A tryptophan sat in a loop of the target, between a short strand and a helix. Together they formed the site for a 92-residue minibinder designed against a DNA mismatch repair protein from Microbacterium, or possibly one domain of it. Every structure and binding effect described here was computed, and none was measured.

Target sequence: MTTLIHSTIPVTDAAARHGLRLVDAGARMWRVVDRAGRIVGHVQSSEDPDTRRFHALRYSARVRRFFELGRFWTLDDAVSCLHYSR

Starting binder: MYTYNLKVIKTDAETGETSPVRVEFTEEQARIAQRAVAKRLGLEESKFGGAFMALLNLAQEAEEGETKEETGTDSDGNTFRLIIKKEKEEEQ

In silico complex, binder last:
């Protein structure tokens, strides 16, 4: 039996194209990781589905803070933002 | 505090296909959003960046809700259209 802790994770073309995985981090948040397991960033969706946005977040270990890079209308665009803004 | 609602529409020079991206960002996020959108769409950063900053400067001086537009062409012949609107965000 396989326990899929990622069974509710949205599928995006950007994640597939770039070899990235989305890991459920709770509170409408997904951790974006590469094939080596390194954290590329996070995406968090807003609570209100009528105005849903996907916040692209970068973690800086240097200052120990998340920085928001922008808000996107799709999870795919938020993941792409994280990938290309490295 | 204000946010900026940006829509970018790229038209590919070779295929004629259009590719839209929409993003909301604050002034602090603008440079990162600019670079991410340019790379997402495969647009030349210098040409797109110039149009983006010119448009952002206009939007910063505009009234809330007012729409501003800019267009450009990169050296590969791809065209792009930027449409920006300043929106008020909740106080923090």
């Amino acid at each position: 039996m396989t326990t899929l802790i990622h069974s509710t994770i949205p599928v995006t073309d950007a994640a597939a194209r770039h070899g990235l995985r989305l890991v459920d981090a709770g509170a409408r948040m997904w951790r974006v990781v590469d094939r080596a397991g390194r954290i590329v960033g996070h995406v968090q969706s807003s609570e209100d589905p009528d105005t849903r946005r996907f916040h692209a977040l970068r973690y800086s270990a240097r200052v120990r803070r998340f920085f928001e890079l922008g808000r996107f209308w799709t999870l795919d665009d938020a993941v792409s933002c994280l990938h290309y803004s490295r | 505090m204000y946010t900026y609602n940006l829509k970018v529409i790229k038209t590919d020079a070779e295929t004629g296909e259009t590719s839209p991206v929409r993003v909301e960002f604050t002034e602090e996020q603008a440079r990162i959003a600019q670079r991410a959108v340019a790379k997402r769409l495969g647009l030349e950063e210098s040409k797109f960046g110039g149009a983006f900053m010119a448009l952002l400067n206009l939007a910063q001086e505009a009234e809330e809700g007012e729409t501003k537009e800019e267009t450009g062409t990169d050296s590969d012949g791809n065209t792009f259209r930027l449409i920006i609107k300043k929106e008020k965000e909740e106080e923090q």

Each round mutated the parent sequence, meaning the best binder up to that point.

## Round 1: Q29Y

The binder's loop residue Q29 hydrogen-bonded to the backbone of target E68 and rested against target L69. Swapped into the parent sequence, Q29Y boosted predicted binding and was carried forward. The tyrosine gave up the hydrogen bond but lay against both residues, suggesting that covering this patch mattered more than the polar contact.

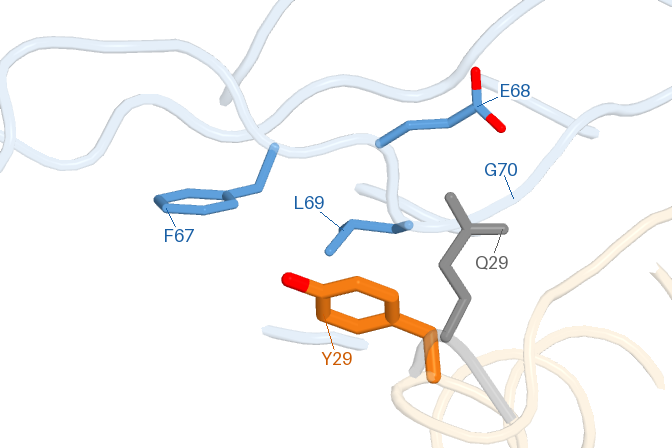
Q29Y, with the old side chain in gray, the new one in orange, and target F67, E68, L69 and G70 in blue. These views use one predicted model apiece and draw its polar contacts as dashes; the description keeps to bonds found in a majority of the models.

## Round 2: V21N and V23M

On the binder's second strand, V21 grazed target D77 and V23 sat against target F72. Our model estimated that V21N and V23M together diminished binding, so the parent stayed. M23 still met F72, N21 found no steady partner, and a salt bridge to target R71 passed from binder E89 to E90. Losing two strand-favoring valines may have hurt, but neither mutation could be singled out.

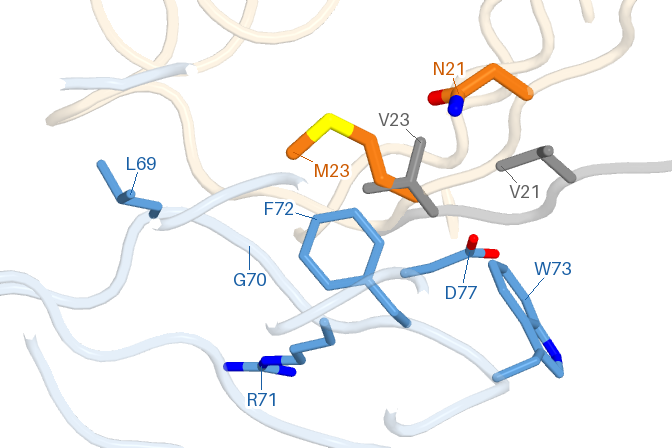
V21N and V23M, with target residues including R71, F72 and D77.

## Round 3: R22S

R22, on the same binder strand, lay against the target's loop tryptophan, W73. With R22S in place, predicted binding was far weaker than for the parent sequence, and the mutation was dropped. The binder could no longer be placed reliably. One plausible reason was that serine lacks arginine's flat, charged guanidinium group, which pairs well with aromatic rings.

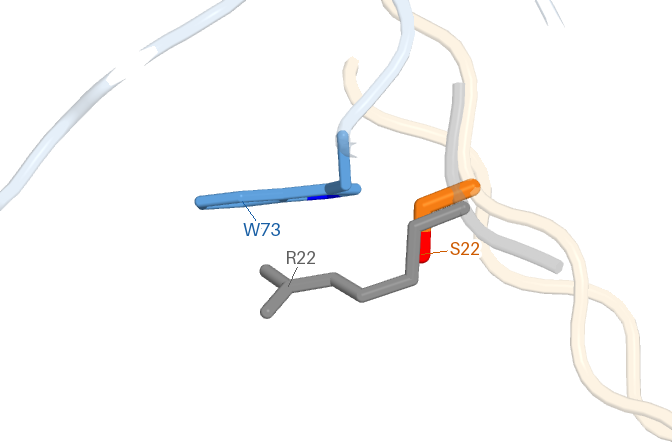
R22S beside target W73.

## Round 4: N5D

N5, on the binder's first strand, only brushed target W73. Introducing N5D left predicted binding about the same, and the parent was retained. Aspartate made equally little contact, so this position seemed peripheral enough to tolerate a negative charge.

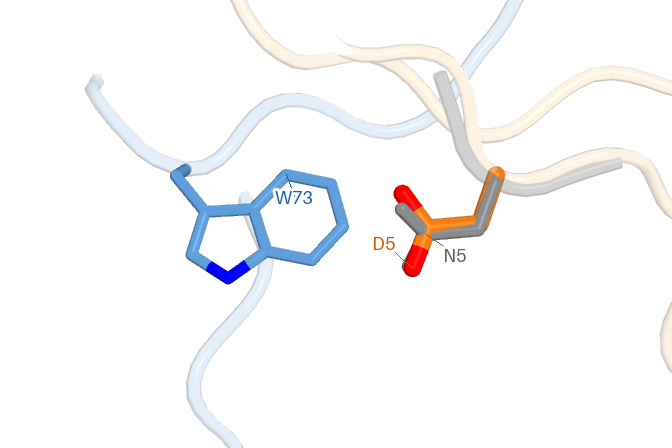
N5D beside target W73.

## Round 5: R22V

R22V put a branched, nonpolar side chain where the binder's arginine had met target W73. Our model estimated that it sharply diminished binding, and arginine stayed. No dependable pose emerged to inspect, but a short hydrophobic group was apparently no substitute, even one well suited to a strand.

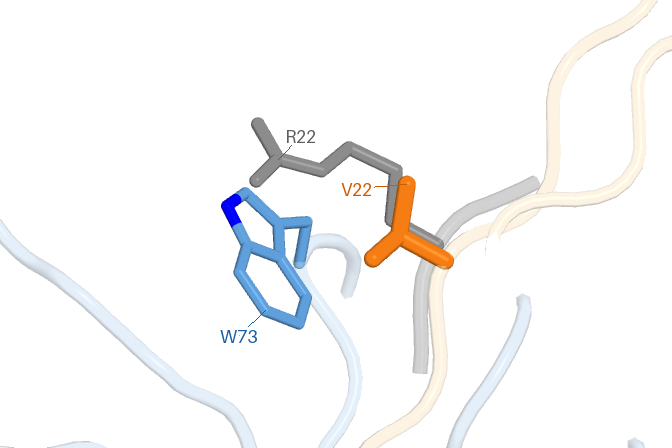
R22V shown with target W73.

## Round 6: K39L

K39, in the binder's first helix, leaned on Y84 in the target's helix. With K39L in place, computed binding was about the same, so the parent stood. Leucine kept the Y84 contact, although binder E89 lost its salt bridge to target R71. Lysine had probably been contributing more through its hydrocarbon stem than through its charge.

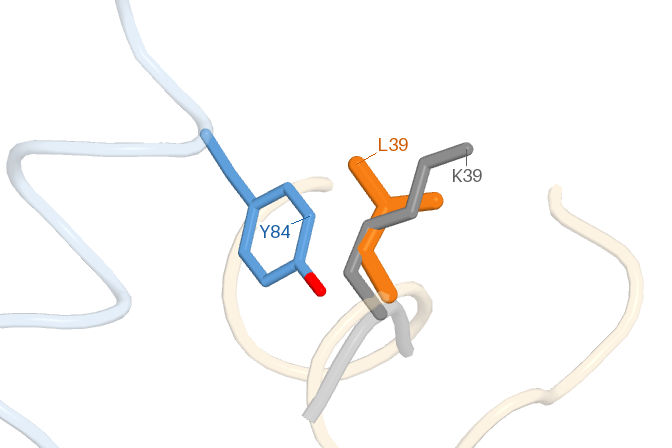
K39L beside target Y84.

## Round 7: E24L

E24, on the binder's second strand, formed salt bridges with target R53 and R71. It also shared a backbone hydrogen bond with R71 and pressed against both that residue and target W73. Swapped into the parent sequence, E24L impaired predicted binding and was discarded.

Leucine preserved the backbone bond and the packing, and binder T3 gained a hydrogen bond to target R71. Both salt bridges from position 24 vanished, however, which pointed to the value of a negative charge beside these arginines.

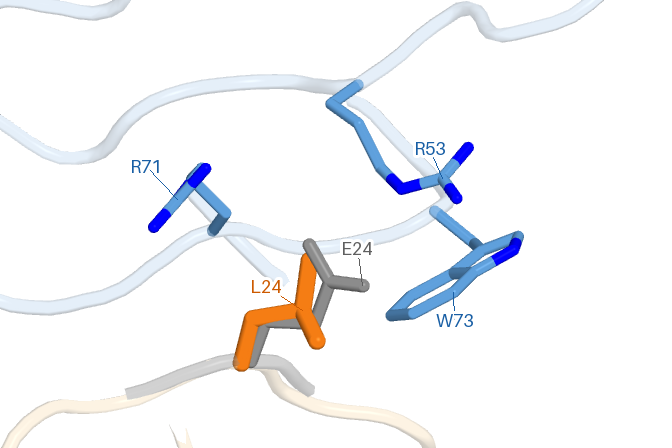
E24L with target R53, R71 and W73.

## Round 8: T3G and A36G

T3, on the binder's first strand, lightly touched target R71, while A36, in its first helix, nestled against target C81. Our model estimated that T3G and A36G together greatly diminished binding, and neither was kept. The binder's placement became uncertain. Glycine removes side-chain packing and can loosen both strands and helices, so either mutation or both could have been responsible.

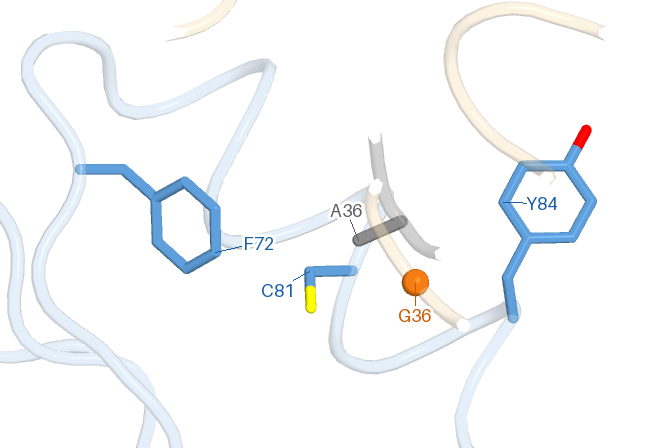
A36G with target F72, C81 and Y84.

## Round 9: R22K

R22K exchanged the binder's arginine beside target W73 for another long, positive residue. With lysine in place, predicted binding was far weaker, and the parent remained. There was no trustworthy pose, but the result suggested that positive charge alone was insufficient. Arginine's planar tip may have stacked on the ring in a way that lysine's amine could not.

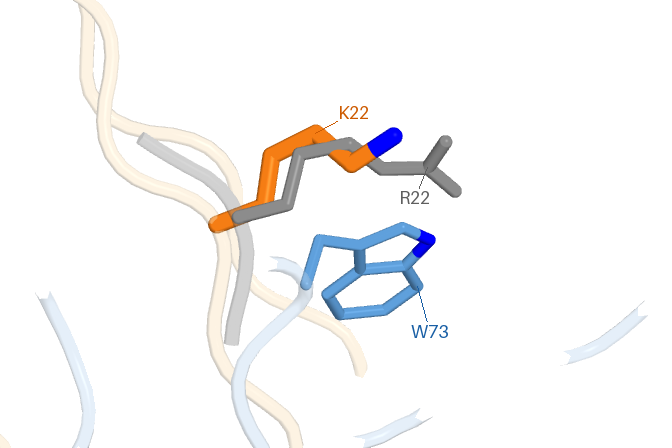
R22K next to target W73.

## Round 10: Y29F

The binder's Y29 covered target E68 and L69, and Y29F removed only its hydroxyl. The swap did not appreciably alter predicted binding, so tyrosine stayed. Phenylalanine touched the same residues, implying that the hydroxyl had added little.

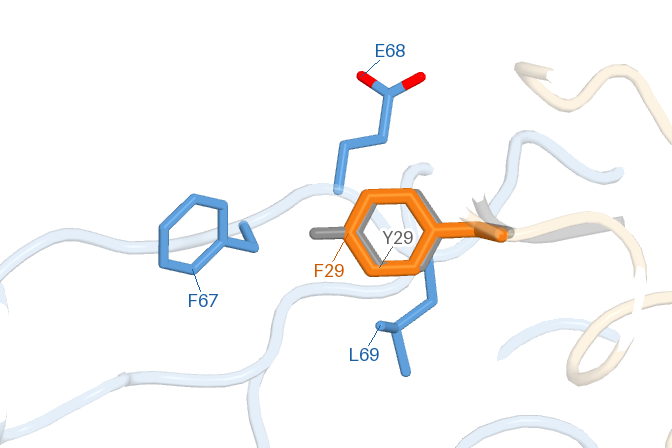
Y29F with target F67, E68 and L69.

## Round 11: N5D and Y29V

This round paired N5D, where the binder skimmed target W73, with Y29V, where it rested on target E68 and L69. Our model estimated that the pair boosted binding, and both entered the parent sequence.

D5 remained at the fringe of the interface, while V29 settled against target L69. Elsewhere, binder R40 gained contact with target Y84, and binder E24 lost its salt bridge to target R71. Since N5D alone had been neutral, Y29V was the likelier source of the gain. A compact nonpolar group may have let the surfaces fit together better than a large ring did.

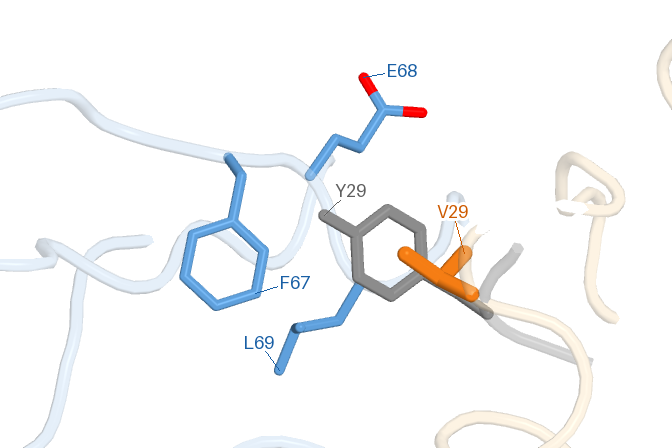
Y29V with target F67, E68 and L69.

## Round 12: A33I

A33, in the binder's first helix, scarcely reached target L69. With A33I in place, predicted binding was stronger, and this variant became the parent. Isoleucine made full contact with L69, probably filling hydrophobic space that alanine's methyl group had left open.

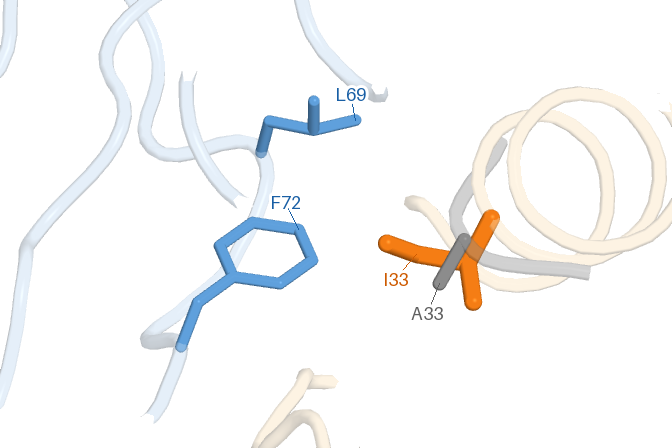
A33I with target L69 and F72.

## Round 13: K39R

The binder's K39 still rested on target Y84. Swapped into the parent sequence, K39R left computed binding essentially unchanged and was not adopted.

Arginine kept that contact and hydrogen-bonded to the backbone of target Y84 and R86. Binder R35 and A36 also picked up contacts with target S85, while binder R40 lost a salt bridge to target D76. The gains and the loss may have offset each other.

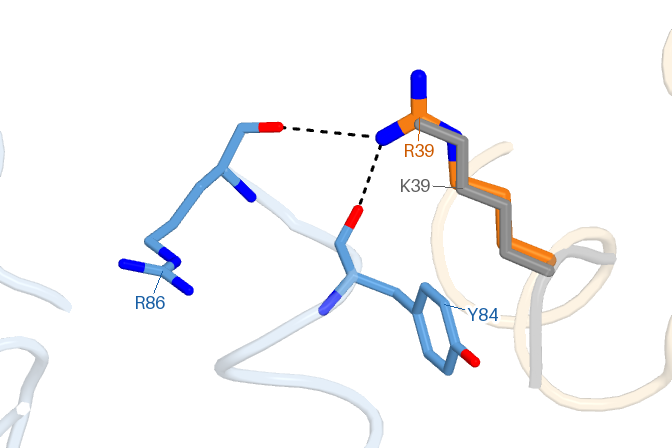
K39R with target Y84 and R86.

## Round 14: I33F

I33F placed an aromatic ring where the binder's isoleucine had fitted against target L69. Our model estimated that it diminished binding, so isoleucine stayed. Despite its size, phenylalanine only grazed L69, although binder V21 and A36 gained contacts with target F72 and S85, respectively. Shape seemed to matter more than bulk, with alanine too short and the rigid ring an awkward fit.

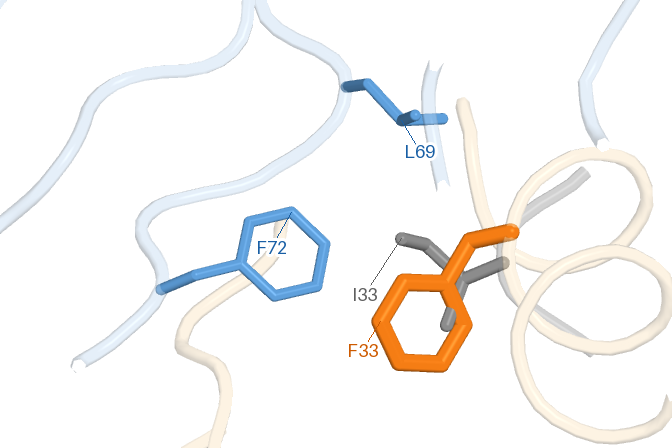
I33F with target L69 and F72.

## Round 15: R22E

R22E reversed the charge of the binder residue lying against target W73. With glutamate in place, predicted binding was far weaker, and the parent was kept. Again, the model could not settle on a pose. Repulsion from target D76 and D77 might have contributed, but loss of the guanidinium group was the explanation that also fitted serine, valine and lysine.

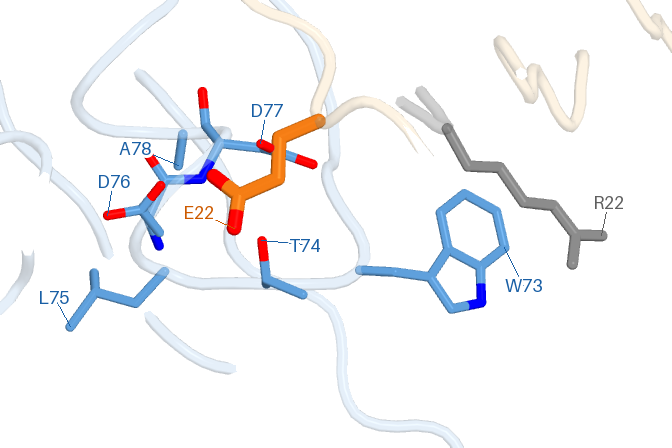
R22E laid onto the parent's pose, with target residues including W73, D76 and D77.

## Round 16: V29E

In the current parent, the binder's V29 lay against target F67. Introducing V29E impaired predicted binding, so valine stayed.

Glutamate touched target E68 and L69 and formed a salt bridge with target R71, but brought its negative charge close to that of E68. Binder E24 regained its bridge to target R71 while losing the one to target R53, and binder V23 lost contact with target G70. Repulsion and the loss of a nonpolar group probably outweighed the new bridges.

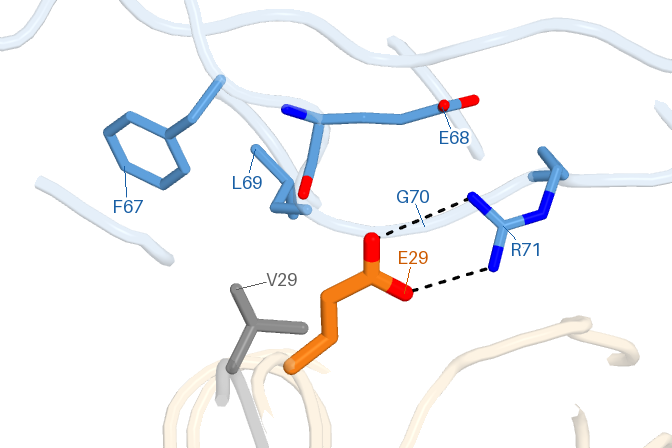
V29E with target F67, E68, L69, G70 and R71.

## The final design

The best design came from round 12 and differed from the start by N5D, Q29V and A33I. Its predicted binding was far better than the starting binder's, and its interface was modelled with confidence.

Final binder: MYTYDLKVIKTDAETGETSPVRVEFTEEVARIIQRAVAKRLGLEESKFGGAFMALLNLAQEAEEGETKEETGTDSDGNTFRLIIKKEKEEEQ

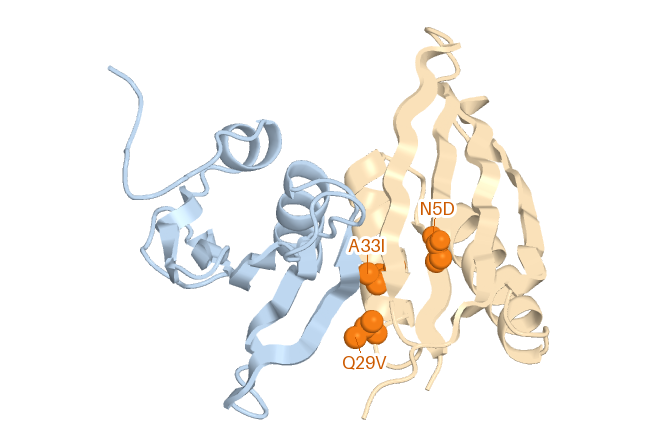
The final complex, with the target in pale blue, the binder in pale orange, and side chains that differ from the start as orange spheres.

## What this target wants

Along the binder's second strand, the predictions favored arginine at 22 against target W73, and every replacement tried was very costly. They also favored glutamate at 24, whose side chain paired with target R53 while its backbone bonded to target R71. Between them, binder V23 covered target G70 and F72.

Around target F67 and L69, the predictions favored branched nonpolar residues, namely valine at binder position 29 and isoleucine at 33, beside the unchanged I32. Further along the binder's helix, A36 met target C81 and Y84, and position 39 accepted lysine, leucine or arginine against Y84. Binder R40 and E89, neither of them varied, supplied salt bridges, the first to target D76 and D77 and the second to target R71.

The binder changes to avoid, by these predictions, were replacing R22, removing the charge at 24, and putting an acid at 29 or a bulky ring at 33. The paired glycines at 3 and 36 and the joint replacement of V21 and V23 were also disfavored.